Side-chain swaps in a nanobody against a bacterial ABM domain-containing protein

The nanobody covers a surface of this bacterial ABM domain-containing protein where helices meet strands. The helices present leucines, alanines and valines flanked by a glutamate and a lysine, while the strands offer hydrophobic side chains and accessible backbone. All structures and binding effects here are model predictions, and experiments might show otherwise.

Target sequence: MNLPHQPGAYGAQFPDHGRSAADHDKDLPTAVVVAAYYRVHPEDRQSFVDAVIPDVLAARKMPGCIYYAFAADLTDANLFHLVEGWADEAAYERHEQAPSFLAALAHVVKHVRILDRQGIRYEVARQIIDDPRSKVAPA

Starting nanobody, numbered sequentially along its chain: QLQLVESGGGLVQAGGSMRLSCAASGSISKYFMGWHRQAPGKQRELVAAILGETIIYDDSVKGRFTISRDNTKNTVYLQMNSLKVEDTAVYYCARADVSPTTWKWYWGQGTQVTVSS

The starting design is the first reference, and any variant that outranks the reference replaces it.

In trial 1, swapping binder phenylalanine 32 to arginine and aspartate 58 to asparagine is predicted to weaken binding. In the reference, Phe32 in CDR1 rests on target Ala106 and Val109, and Asp58 in CDR2 forms a salt bridge with target Lys110. The variant cannot be placed reliably, but a charge probably suits that nonpolar patch poorly.

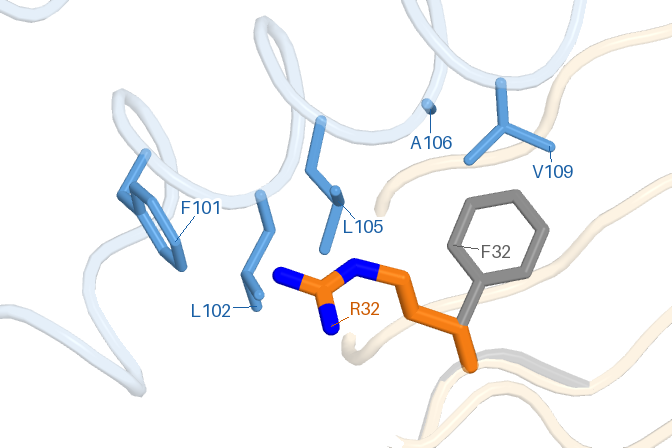
Phenylalanine 32 (gray) to arginine (orange), overlaid on the earlier pose, with target Ala106 and Val109 in blue. Only one of the repeated predictions is pictured each time, with dashes for its possible hydrogen bonds; the text counts only contacts that most of the models share.

With leucine 51 to isoleucine and proline 100 to tyrosine in trial 2, the modelled interaction is essentially undisturbed. Binder position 51, in CDR2, still meets target Leu102. In CDR3, Tyr100 reaches target Tyr38 and Tyr68 and hydrogen-bonds to Asp55. Losing the binder's Asp58 salt bridge and Ser99 backbone hydrogen bond to target Arg117 may offset these gains.

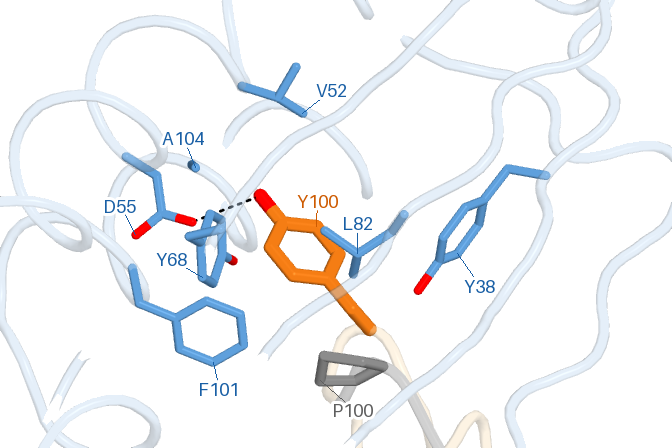
Proline 100 to tyrosine, with target Tyr38, Asp55 and Tyr68.

Trial 3 swaps serine 99 to threonine and threonine 102 to arginine in CDR3: predicted binding is flat against the reference. Thr99 preserves the hydrogen bond to target Glu96, and Arg102, like threonine, only grazes target Arg117. The binder's Asp58 salt bridge disappears.

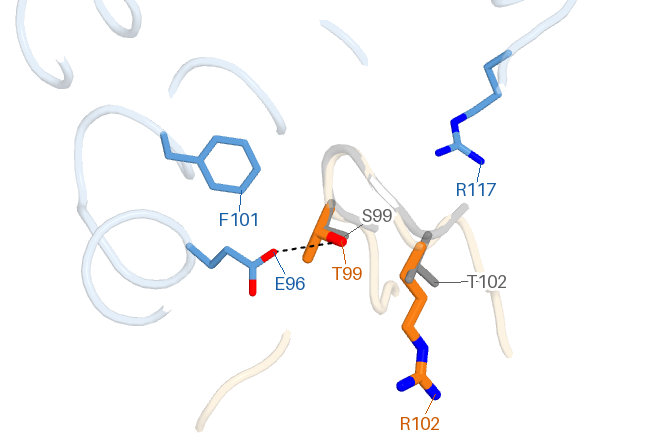
Serine 99 to threonine and threonine 102 to arginine, with target Glu96 and Arg117.

Put simply, tyrosine 57 to phenylalanine and aspartate 58 to asparagine in trial 4 are expected to leave the binder sticking much as before. Position 57 bonds to target Lys110 through backbone, which needs no hydroxyl. Binder Asp59 takes over the salt bridge to that lysine. This tolerance of Asn58 points to Arg32 as the likelier problem in trial 1.

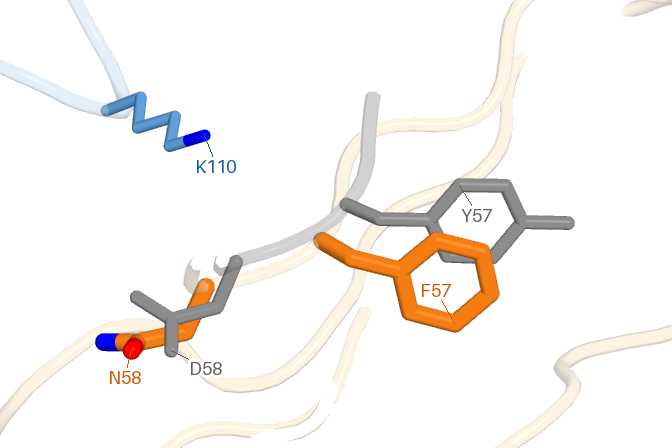
Tyrosine 57 to phenylalanine and aspartate 58 to asparagine, with target Lys110.

In trial 5, swapping leucine 51 to threonine and threonine 101 to asparagine is predicted to weaken binding. No dependable pose emerges. In the reference, binder Leu51 covers target Leu102, and binder Thr101 lies against target Val34, Gly119, Ile120 and Arg121, so added polarity may be unwelcome at either site.

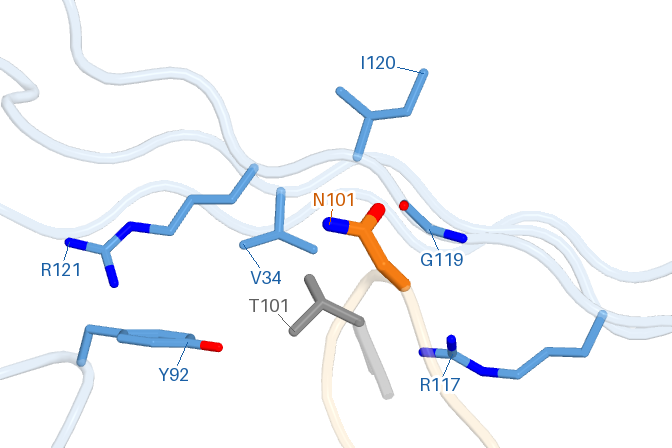
Threonine 101 to asparagine, with target Val34, Gly119 and Ile120.

With leucine 51 to aspartate and valine 98 to tryptophan in trial 6, the modelled interaction is undermined. The binding geometry is again uncertain. A carboxylate would be a poor partner for target Leu102, and tryptophan may be too bulky where the CDR3 valine meets target Leu105.

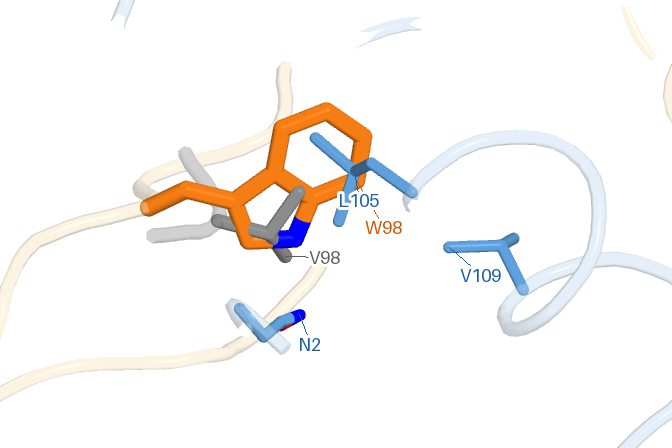
Valine 98 to tryptophan, with target Leu105 and Val109.

Trial 7 swaps valine 98 to leucine and threonine 101 to valine: predicted binding is up against the reference. Both residues keep their partners, although the binder's Asp58 salt bridge is lost. Leucine may fit more closely against target Leu105, while valine replaces a hydroxyl with a methyl beside target Val34 and Ile120. Either could help, and both carry forward.

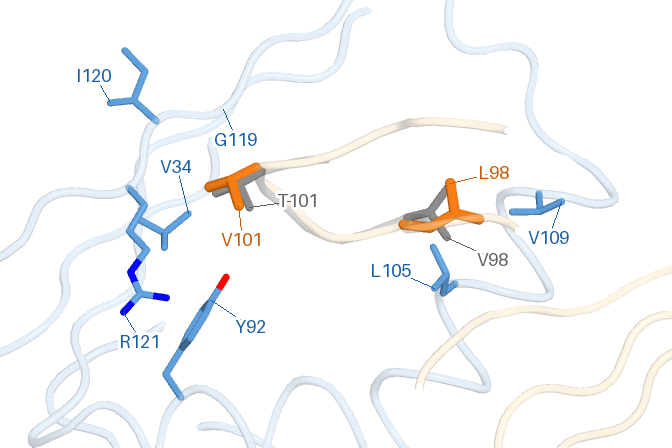
Valine 98 to leucine and threonine 101 to valine, with target Val34, Leu105 and Ile120.

In trial 8, leucine 51 to valine and threonine 54 to valine are expected to make the binder stick more tightly. Val51 stays on target Leu102. Binder Thr54 only brushes target Ala106, whereas Val54 settles against target Leu102 and Ala103, plausibly extending CDR2's hydrophobic cover of the helix. This variant becomes the reference.

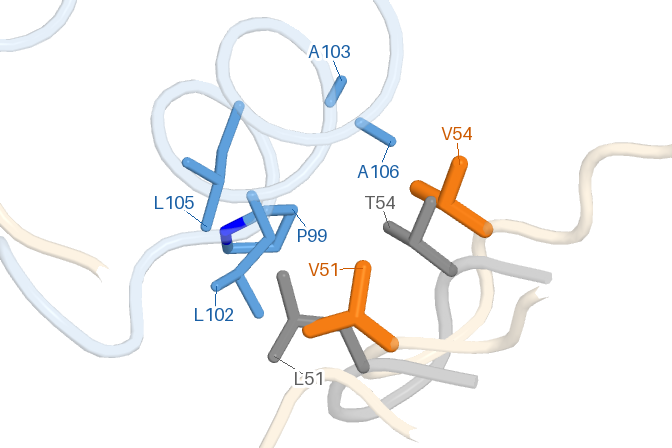
Leucine 51 to valine and threonine 54 to valine, with target Leu102, Ala103 and Ala106.

In trial 9, swapping valine 51 to isoleucine and alanine 96 to glycine is predicted to strengthen binding. Ile51 offers target Leu102 a larger side chain, while binder position 96 has no lasting target contact either way. Binder Phe32 gains contact with target Ala106, and binder Trp103 with target Val109, perhaps because glycine lets CDR3 settle differently. Both swaps are kept.

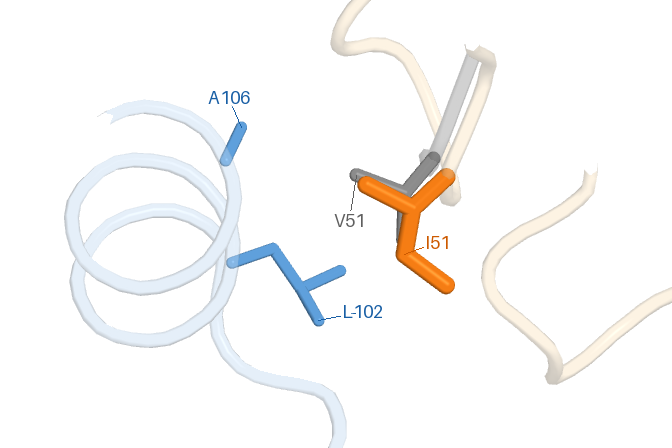
Valine 51 to isoleucine, with target Leu102 and Ala106.

With isoleucine 56 to threonine and glycine 96 to alanine in trial 10, the modelled interaction is severely undermined. CDR2 position 56 trades packing against target Lys110 for a hydrogen bond. Binder Ser99 gains a bond to target Glu96, but the Asp59 salt bridge disappears, as does some packing on target Leu105 and Ala106. Lost hydrophobic contact or a stiffer CDR3 could be responsible.

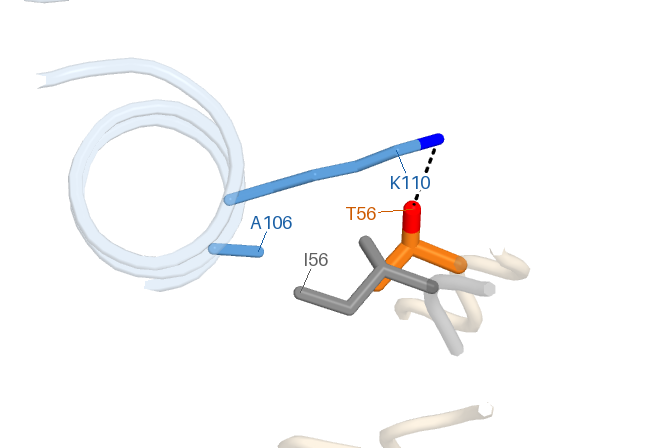
Isoleucine 56 to threonine, with target Ala106 and Lys110.

Trial 11 swaps isoleucine 56 to valine and serine 99 to aspartate: predicted binding is down against the reference. The shorter Val56 scarcely reaches target Lys110, and Asp99 replaces a lightly engaged serine with a negative charge near target Glu96, suggesting repulsion. Binder Val101 also loses its packing against target Gly119 and Ile120.

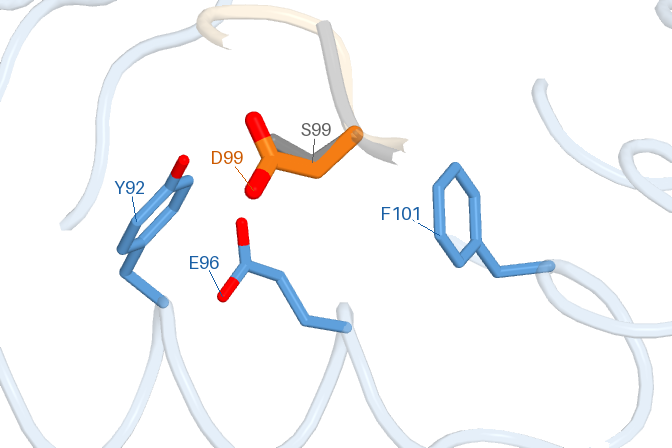
Serine 99 to aspartate, with target Tyr92, Glu96 and Phe101.

Put simply, lysine 30 to proline and phenylalanine 32 to arginine in trial 12 are expected to make the binder stick far less tightly. No reliable pose is found. Proline removes the lysine lying against target Gln97 and may distort CDR1, while arginine again replaces the ring covering target Ala106 and Val109.

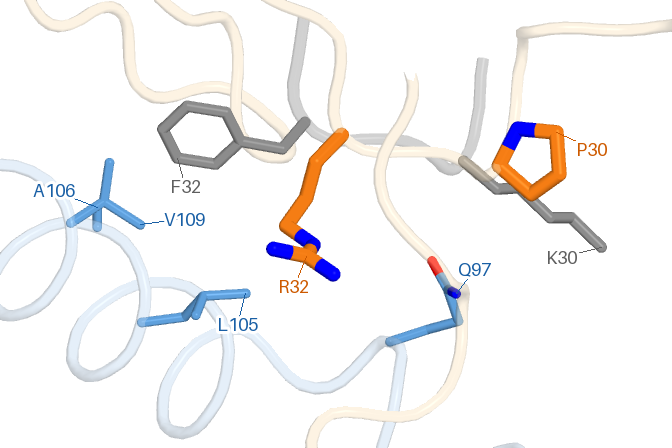
Lysine 30 to proline and phenylalanine 32 to arginine, with target Gln97, Ala106 and Val109.

In trial 13, swapping isoleucine 51 to leucine and serine 99 to arginine is predicted to weaken binding greatly. Leu51 still meets target Leu102, and Arg99 adds a salt bridge with target Glu96. These contacts do not explain the loss, a reminder that pairing charges does not guarantee a better design.

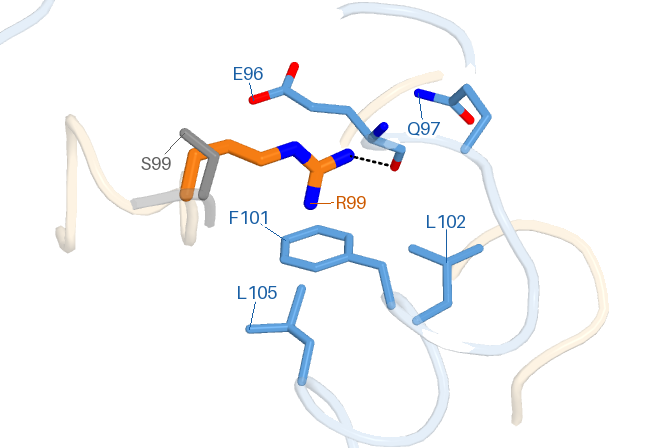
Serine 99 to arginine, with target Glu96, Gln97 and Phe101.

With proline 100 to tyrosine and threonine 102 to glutamate in trial 14, the modelled interaction is sharply undermined. Tyr100 adds contacts with target Tyr38, Asp55 and Phe70, binder position 102 remains peripheral, and binder Phe32 loses target Ala106. Since Tyr100 is tolerated in trial 2, the glutamate or the changed surrounding sequence may matter.

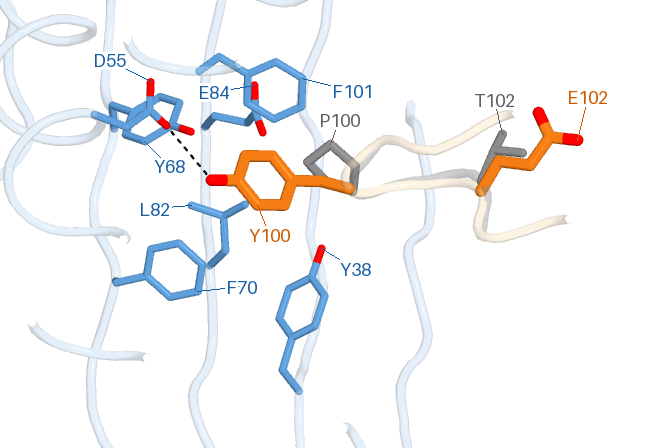
Proline 100 to tyrosine and threonine 102 to glutamate, with target Tyr38, Asp55 and Phe70.

Trial 15 swaps serine 99 to glycine and tryptophan 105 to phenylalanine in CDR3: predicted binding is far below the reference. Gly99 remains marginal and Phe105 keeps contact with target Val109. Elsewhere, binder Pro100 shifts from target Leu82 to Val34 and Glu84, and some packing on target Ala106 and Ile120 is lost. A looser loop or the smaller ring could be the cause.

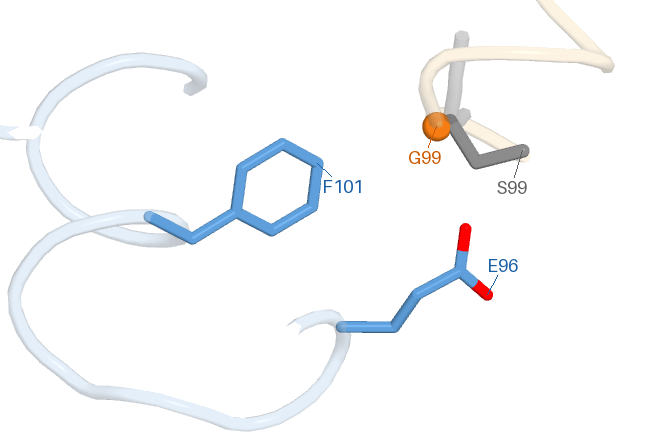
Serine 99 to glycine, with target Glu96 and Phe101.

In trial 16, lysine 30 to glutamine and proline 100 to isoleucine are expected to make the binder stick much less tightly. Gln30 largely loses contact with target Gln97. Ile100 keeps proline's partners and reaches target Val34, which binder Val101 gives up. The two may compete for space, or the loop may need proline's rigidity.

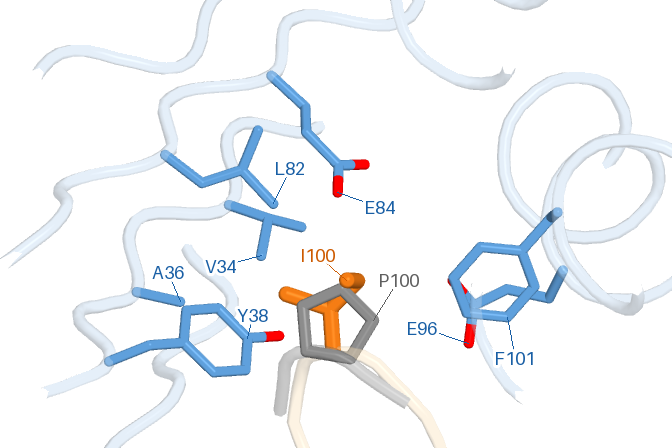
Proline 100 to isoleucine, with target Val34, Leu82 and Phe101.

The best design overall comes from trial 9, with a confidently modelled interface and far better predicted binding than the start. It carries leucine 51 to isoleucine, threonine 54 to valine, alanine 96 to glycine, valine 98 to leucine and threonine 101 to valine.

Final sequence: QLQLVESGGGLVQAGGSMRLSCAASGSISKYFMGWHRQAPGKQRELVAAIIGEVIIYDDSVKGRFTISRDNTKNTVYLQMNSLKVEDTAVYYCARGDLSPVTWKWYWGQGTQVTVSS

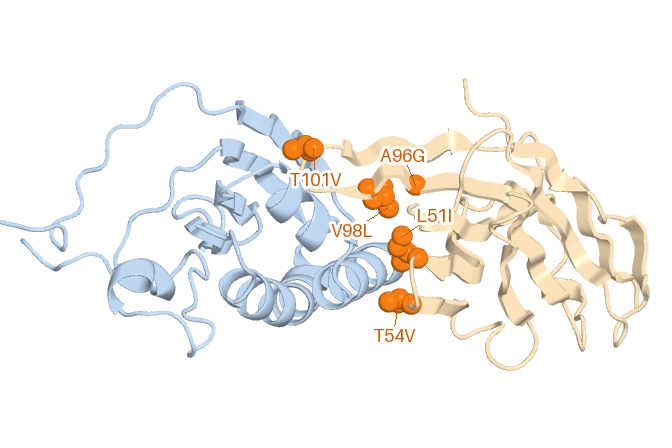
The final complex, with the target pale blue, the binder pale orange and side chains that differ from the start as orange spheres.

The predictions favor hydrophobic cover along the target's helical face. Binder Ile51 and Val54 supply aliphatic side chains for target Leu102, as binder Leu98 does for target Leu105. The binder's aromatic Phe32, Trp103 and Trp105 gather around target Val109. At the edges, binder Lys30 lies against target Gln97, while target Lys110 is held by the binder's Ile56 side chain, Tyr57 backbone hydrogen bond and acidic framework residue Asp59.

Toward the strands, the predictions favor binder Pro100, which meets target Leu82 and Phe101 and makes a backbone hydrogen bond to Arg117, followed by a compact, nonpolar Val101. The preferred CDR3 also has glycine at 96 and serine at 99. Because swaps come in pairs, individual blame remains tentative, but the predictions argue against charge at binder positions 32, 51 and 99, more polar residues at 51, 56 and 101, a bulky ring at 98, and trading established packing for extra polar contacts.